The target is the nickel uptake substrate-specific transmembrane region from Planctomycetota, possibly just one domain of it.

Target sequence: MKHSVYLCMLLNVVFAGCGESPTSVVSGPSVMVTYESQPLADVQVTLHATETGPALAQAVSASDGRAYFQNMPLPEPSEYLVSLQSLGDGGWILDPKYAQAAKSRLRLQPLTDSELQTIELPRGAVSALTPSRRR

Starting binder, a minibinder: SEEKIKREEELKRKYFRKFMKLFLRARQQGPPSENYLIQIYERMVEKNPEILEIRDAFYEFIDEVYEKYVLNQ

Computed backbone of the complex, before any changes:
């Protein structure tokens, strides 16, 4: 058995509780956003506790696909419902069902002290646009 | 210089308008925090590094947007 992993986790929890966290948006709880196994940038990820509840946290994916959250709820809910919005500036749209937590079918487990979770969008979730004002 | 001032005004007109478009879309899922507005700005900078020429003005603009459109409703 490898008990050293648990000791590192406990030490990290104590250290985080005693010190100030970085304010940088490139650190802290995050998720990966991918489409066709590639990073997808400029996706707003919004976390909710319920289908109709307020946004608990928001982040936007960078070019590496990582979206970093700040001001996570404490304690975190046992599960997040997720909604997505494109903040990209051209050429594609996200299936509108992802814009609503009730319809997205996307769920995340708590993000603090967890393995990196990935939102892998299924084929068809991202559609290219010919010149269009739908965005 | 006069050329620098004109350049910065062109950048402000272009990128403040783009930021407002992103802000209005972002808030559809809930009111953004000020830290999240900075994250949106950072995405814009990564795609358009010239925005850094007006960084201080951009932070002032973000403060104004947050105060006017988030705090004051």
């Amino acid at each position: 058995m490898k008990h050293s992993v648990y000791l590192c986790m406990l030490l990290n929890v104590v250290f985080a509780g005693c010190g100030e966290s970085p304010t940088s948006v490139v650190s802290g709880p995050s998720v990966m956003v991918t489409y066709e196994s590639q990073p997808l940038a400029d996706v707003q990820v919004t976390l909710h506790a319920t289908e109709t509840g307020p946004a608990l946290a928001q982040a936007v994916s960078a070019s590496d696909g990582r979206a970093y959250f700040q001001n996570m709820p404490l304690p975190e809910p046992s599960e997040y419902l997720v909604s997505l919005q494109s903040l990209g500036d051209g050429g594609w749209i996200l299936d509108p069902k992802y814009a609503q937590a009730a319809k997205s079918r996307l769920r995340l487990q708590p993000l603090t002290d967890s393995e990196l979770q990935t939102i892998e969008l299924p084929r068809g979730a991202v559609s290219a646009l010919t010149p269009s004002r739908r965005r | 210089s006069e050329e620098k001032i004109k350049r910065e005004e062109e950048l402000k007109r272009k990128y403040f308008r783009k930021f407002m478009k992103l802000f209005l879309r972002a808030r559809q899922q809930g009111p953004p925090s000020e830290n999240y507005l900075i994250q949106i700005y950072e995405r814009m900078v990564e795609k358009n590094p010239e925005i850094l020429e007006i960084r201080d003005a951009f932070y002032e603009f973000i403060d104004e947007v947050y105060e006017k459109y988030v705090l004051n409703q």

All structures and outcomes here come from computational prediction rather than measurement, and real binding may differ.

Is the binder's L22V/A26Y variant predicted to bind the target worse?

Yes, worse. In the binder's first helix, Leu22 and Ala26 both rest against the target's loop residue Leu87. The shorter Val22 hardly reaches it, while Tyr26 spreads over target Gln44, Gln85, Ser86 and Leu87. The binder shifts, and its Arg25 and Gln28 lose their hold on Gln85. The ring's new contacts apparently do not repay those losses, and the starting binder remains the best design so far.

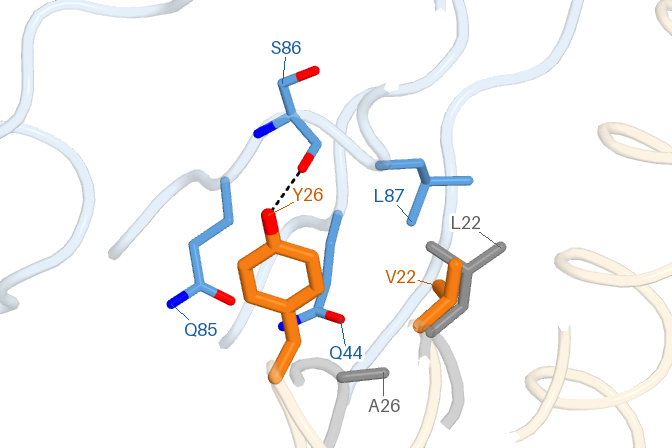
A26Y and L22V near target Gln44, Gln85, Ser86 and Leu87, with old side chains gray, new ones orange and target residues blue. The close-ups each come from a single predicted structure, whose polar contacts are dashed; the text goes by what most predictions agree on, which may be fewer bonds.

If we introduce Q29R/Y36Q, should we expect the binder to improve?

No, expect a large decline. Binder Gln29, in the first helix, hydrogen-bonds to target Gln44 and Thr46 and to the backbone of Leu84 and Ala99. Binder Tyr36, in the second helix, lies across the target's strand residues Gln44, Gln58, Ala59 and Val60. The variant has no reliable placement, so we can only infer that a long, charged arginine, the missing ring, or both disturb this patch.

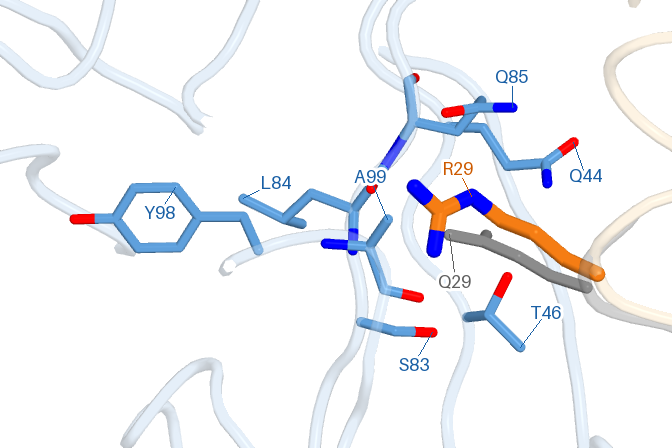
Q29R among target Gln44, Thr46, Gln85 and Ala99.

Does Y36K/R43F reduce the binder's predicted affinity?

Yes, it seems to fall sharply. Arg43, in the binder's second helix, forms a salt bridge with target Asp42, packs against Val60 and Ala62, and hydrogen-bonds to the backbone of Ser61. Phenylalanine can supply neither the charge nor the hydrogen bond, and Lys36 brings a charge to an uncharged patch. Either could be why no convincing complex emerges.

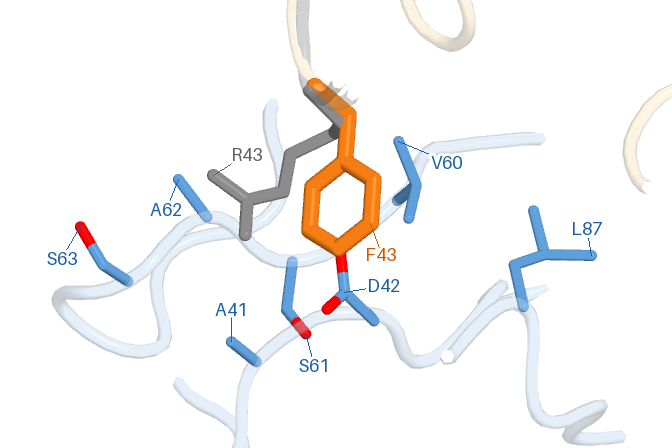
R43F beside target Asp42, Val60, Ser61 and Ala62.

What is the predicted binding outcome of Y36F/R43L?

A reduction. Binder Phe36 keeps tyrosine's packing but, lacking the hydroxyl, loses the hydrogen bond to target Gln44. Binder Leu43 still touches target Val60 but gives up the links to Asp42, Ser61 and Ala62, and the binder settles in a shifted position. Both mutations remove polar bonds, which plausibly accounts for the decline.

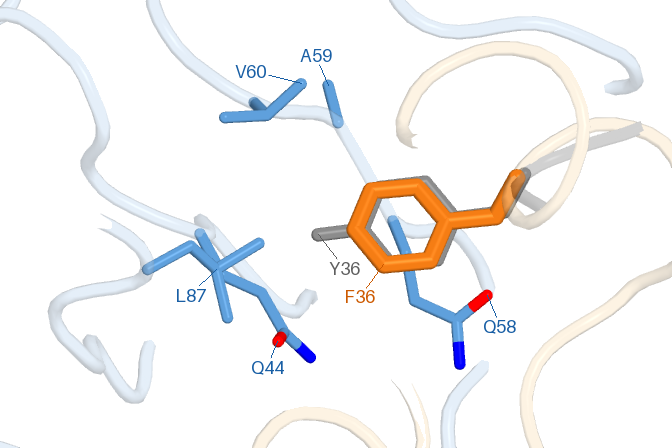
Y36F beside target Gln44, Gln58, Ala59 and Val60.

Would you expect R25Q/G30F to destabilise the binder–target complex?

Yes, it is likely destabilised. Binder Arg25 lies along target Gln85 and Leu87, which the shorter glutamine only grazes. In the binder's loop, Phe30 packs against target Ala55 and Gln58, replacing glycine's backbone hydrogen bond to Gln58. The binder moves, and its Ala26 and Gln28 lose their contacts, suggesting that the first helix is seated less well.

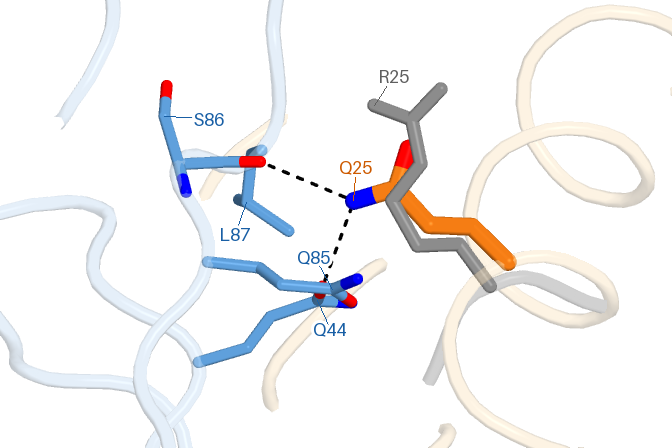
R25Q near target Gln44, Gln85, Ser86 and Leu87.

Is the R43Y/E46D variant expected to bind worse?

Yes, much worse. Tyrosine at binder position 43 cannot form the salt bridge with target Asp42. One helical turn along, binder Glu46 hydrogen-bonds to the target's loop residue Ser63, and aspartate has the same charge but less reach. The modelled placement is uncertain, so the loss of these neighbouring links is only a likely explanation.

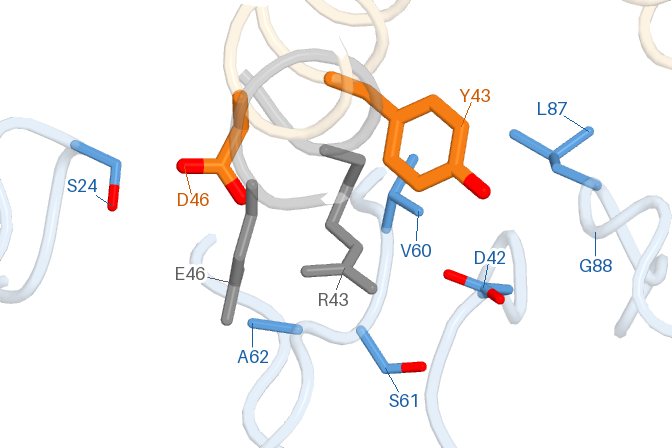
R43Y and E46D near target Asp42, Val60, Ser61 and Ala62.

With R25H/R43H, should we expect an improvement?

No, expect a steep decline. Histidine is shorter than arginine and mostly uncharged at neutral pH. It is probably a poor substitute for binder Arg43 opposite target Asp42, and it may not follow Gln85 and Leu87 as binder Arg25 does. There is no dependable structure in which to check either idea.

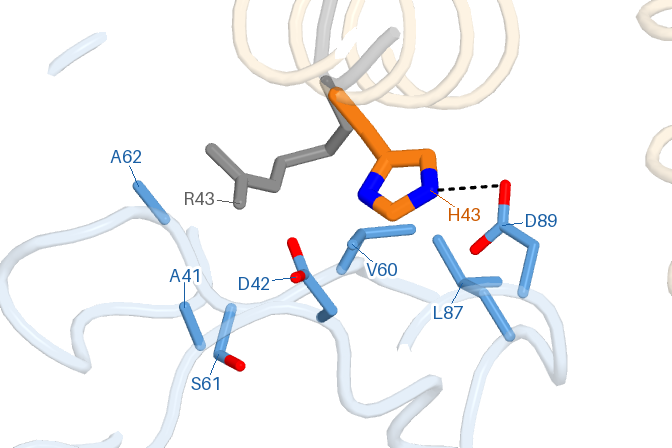
R43H near target Asp42, Val60, Ser61 and Ala62.

Does R43A/E46I lower the computed affinity?

Yes, it appears to drop a long way. Alanine removes nearly all of the binder side chain that reaches target Asp42, Val60 and Ala62, and the isoleucine side chain cannot hydrogen-bond to target Ser63. The variant finds no clear place on the target, consistent with this stretch of the second helix needing polar partners.

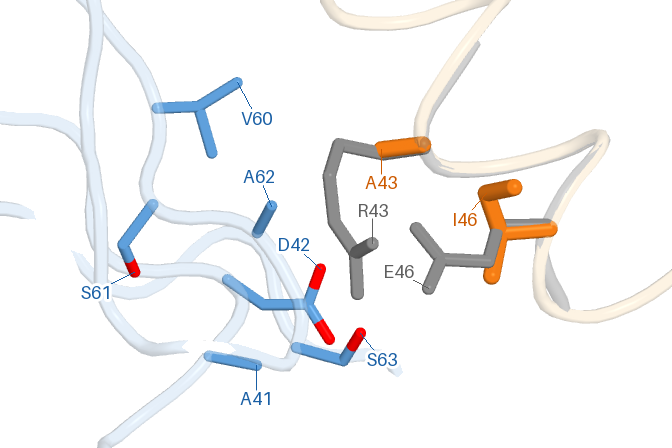
R43A and E46I opposite target Asp42, Val60, Ala62 and Ser63.

What does the prediction give for R25P/G30A?

No meaningful shift in binding. Binder Pro25 has none of arginine's steady contact with target Gln85 and Leu87, while binder Ala30 packs against Ala55 and Gln58. The binder repositions, losing contacts at Ala26 and Gln28 but gaining hydrogen bonds from Gln29 to target Gln85 and from Asn35 to the backbone of target Val25. These may balance out, though the tolerance is surprising, since proline usually disrupts a helix. The starting binder remains the best design so far.

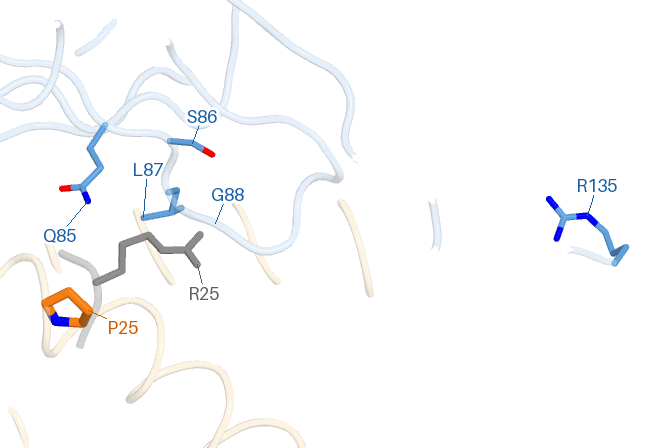
R25P near target Gln85, Ser86, Leu87 and Gly88.

Is I40T/R43L likely to destabilise the complex?

Yes, the predicted destabilisation is severe, and the binder's position is left in doubt. Binder Ile40 packs against target Leu87 from the second helix, and threonine is smaller and more polar. Leu43 again removes the charge facing target Asp42. That same leucine did less harm alongside Y36F, which hints that the hydrophobic contact at position 40 matters too.

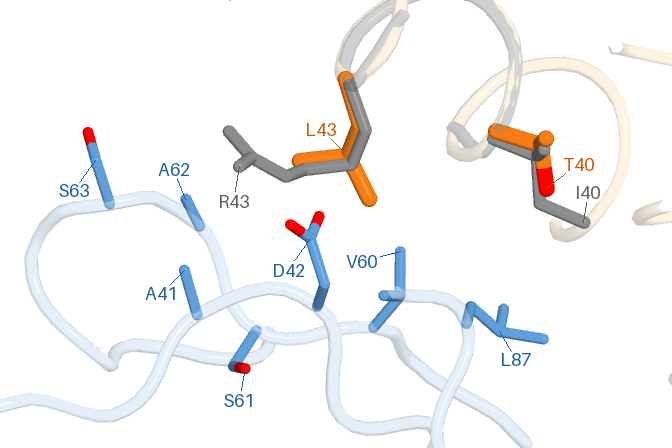
R43L and I40T near target Asp42, Val60, Ala62 and Leu87.

Is the N35H/Y36Q variant going to bind worse in the prediction?

Yes, far worse. Binder His35 trades asparagine's hydrogen bond to target Gln70 for one to the backbone of Tyr68, and adds packing against Val25. Binder Gln36 keeps the hydrogen bond to target Gln44 but no longer packs against Gln44 or Ala59. Binder Gly30 also loses its bond to Gln58, and Arg43 its contact with Val60. These modest changes do not fully explain so large a drop.

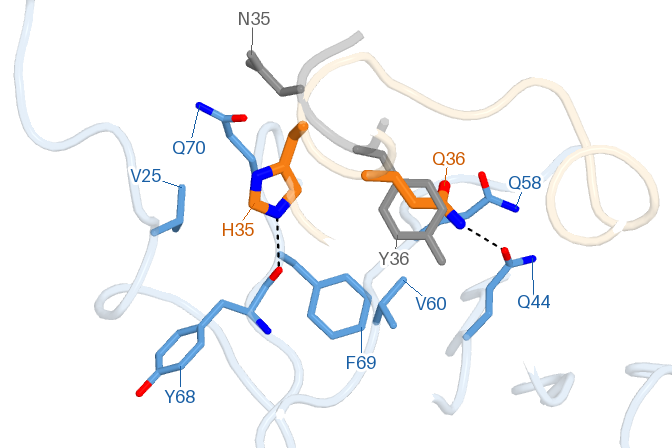
Y36Q and N35H among target Val25, Gln44, Gln58, Val60, Tyr68 and Gln70.

If we introduce L22F/A26L, is the binder expected to improve?

No, a large decline is expected. Both binder positions face target Leu87, and the backbone of Ala26 comes close enough to hydrogen-bond to Gln44. The replacements are hydrophobic but bulkier, and the variant cannot be placed with confidence. Together with L22V/A26Y, this suggests that extra bulk is hard to fit here.

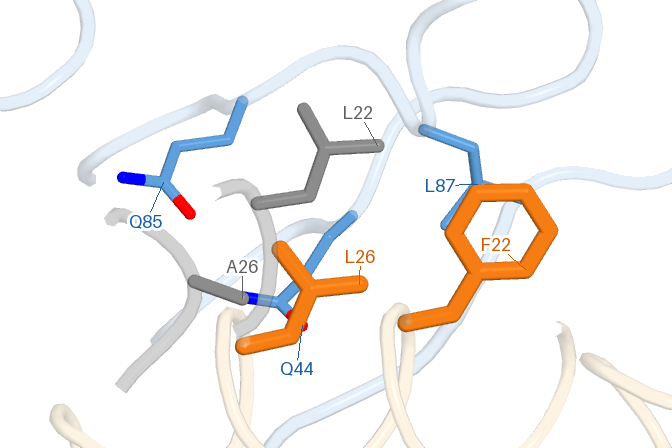
A26L and L22F near target Gln44, Gln85 and Leu87.

Does L22D/N35T weaken the modelled binding?

Yes, it seems to weaken greatly, with no trustworthy arrangement of the two proteins. Aspartate puts a charge where binder Leu22 meets the nonpolar target Leu87. Threonine is less suited to a helix and may not reach target Gln70 as binder Asn35 does. The trial cannot separate these possible costs.

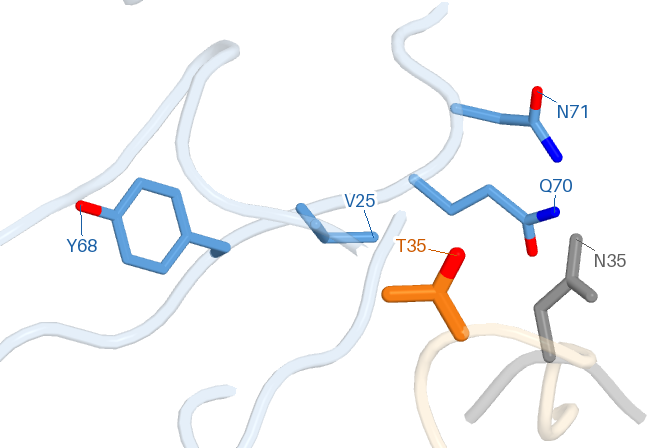
N35T near target Val25, Tyr68 and Gln70.

What is the expected binding outcome of L22I/R43Q?

A large reduction. Isoleucine keeps binder position 22 hydrophobic but changes the shape offered to target Leu87. Glutamine at binder position 43 can hydrogen-bond but cannot form a salt bridge with target Asp42. The placement is again unreliable. Every variant lacking Arg43 has fared worse, which points toward that residue, although it is never mutated alone.

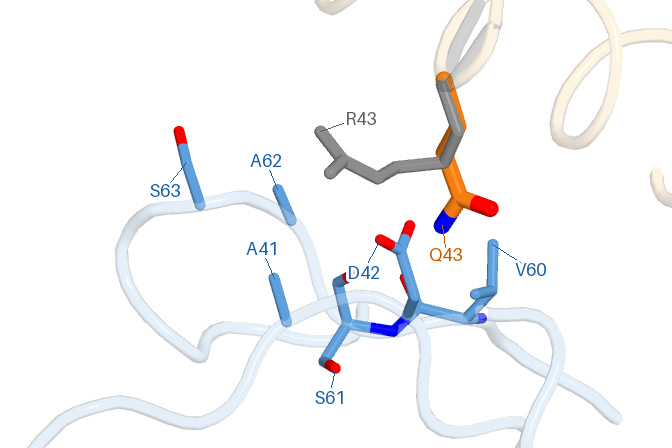
R43Q opposite target Asp42, Val60, Ser61 and Ala62.

Would you expect E34K/D63E to destabilise the complex?

No, the complex is likely stabilised. Binder position 34 is in the second helix and position 63 in the third, and neither has a steady contact with the target before or after, so contacts do not explain the gain. Lys34 reverses a charge and glutamate favours helices more than aspartate, so the effect may be indirect. Both mutations are carried forward in the new best design so far.

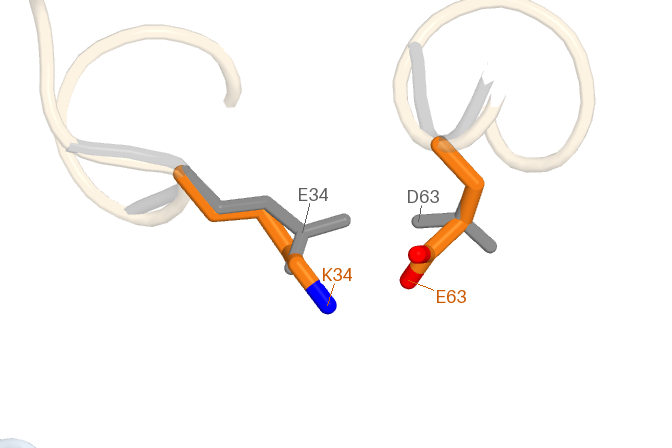
D63E and E34K, with no target residue close enough to be drawn.

With Q29M/Y36V added, is the binder predicted to bind worse?

No, better. Binder Met29 gives up glutamine's side-chain hydrogen bonds and instead packs against target Gln44, Ser83, Gln85 and Ala99, while its backbone hydrogen-bonds to Gln58. Binder Val36 touches only Gln58, much less than tyrosine covers, and binder Arg25 gains a backbone hydrogen bond to Gln85. A flexible, nonpolar methionine may fit well against the carbon portions of these mostly polar residues, but neither mutation can take sole credit. Both are kept, giving a new best design so far.

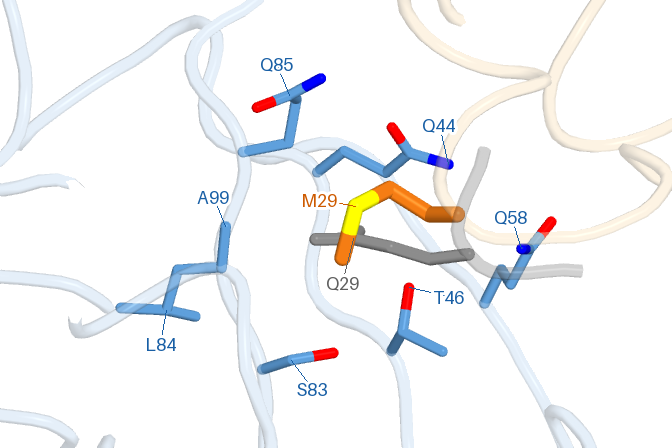
Q29M among target Gln44, Thr46, Gln58, Ser83, Gln85 and Ala99.

If we then introduce G30L/N35L, should we expect an improvement?

No, expect a large decline. Binder Leu30 packs against target Ala55 and Gln58, where glycine makes little contact. Binder Leu35 packs against target Phe69 and Gln70 but loses asparagine's hydrogen bond to the backbone of Tyr68. Meanwhile binder Met29 comes away from Gln44, Gln85 and Ala99, so the new packing may come at the expense of a more valuable fit. Neither mutation is kept.

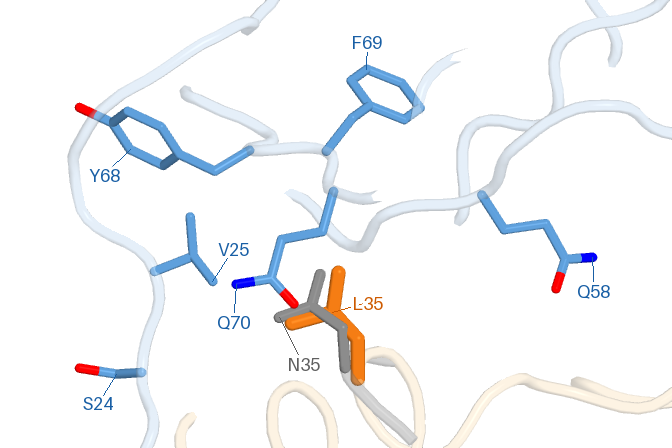
N35L near target Tyr68, Phe69 and Gln70.

The best design overall carries Q29M/E34K/Y36V/D63E. It is predicted to bind far better than the starting binder, with a confidently modelled interface.

Final sequence: SEEKIKREEELKRKYFRKFMKLFLRARQMGPPSKNVLIQIYERMVEKNPEILEIRDAFYEFIEEVYEKYVLNQ

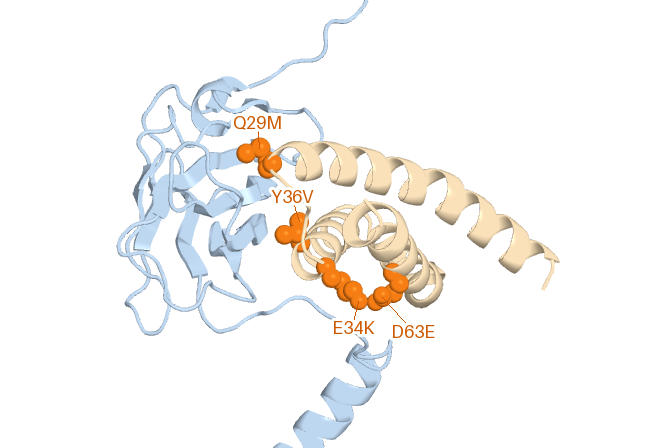
The whole final complex, with the target pale blue, the binder pale orange and the side chains that differ from the start as orange spheres.

What does this target want from a binder?

The predictions favour a compact hydrophobic group around target Leu87, supplied by binder Leu22, a small Ala26 and Ile40. Binder Arg25 lies alongside, though it can be replaced without a clear cost in one pairing. Near target Gln44, Gln58, Gln85 and Ala99, the favoured combination is a flexible Met29 with a small Val36, so an aromatic ring at position 36 is not essential.

The rest of the modelled interface is largely polar. Binder Arg43 and Lys47 meet target Asp42, and Lys18 and Lys47 meet Asp89. Binder Asn35 and Gln39 hydrogen-bond to the target's backbone, Glu42 to Ser24 and Glu46 to Ser63. Of these, a long, positively charged side chain at position 43 has the most support.

The predictions argue against replacing Arg43 or Asn35, adding bulk at positions 26 or 30, reshaping or charging Leu22, and putting glutamine or lysine at position 36. Because the mutations all come in pairs, each of these preferences is an inference.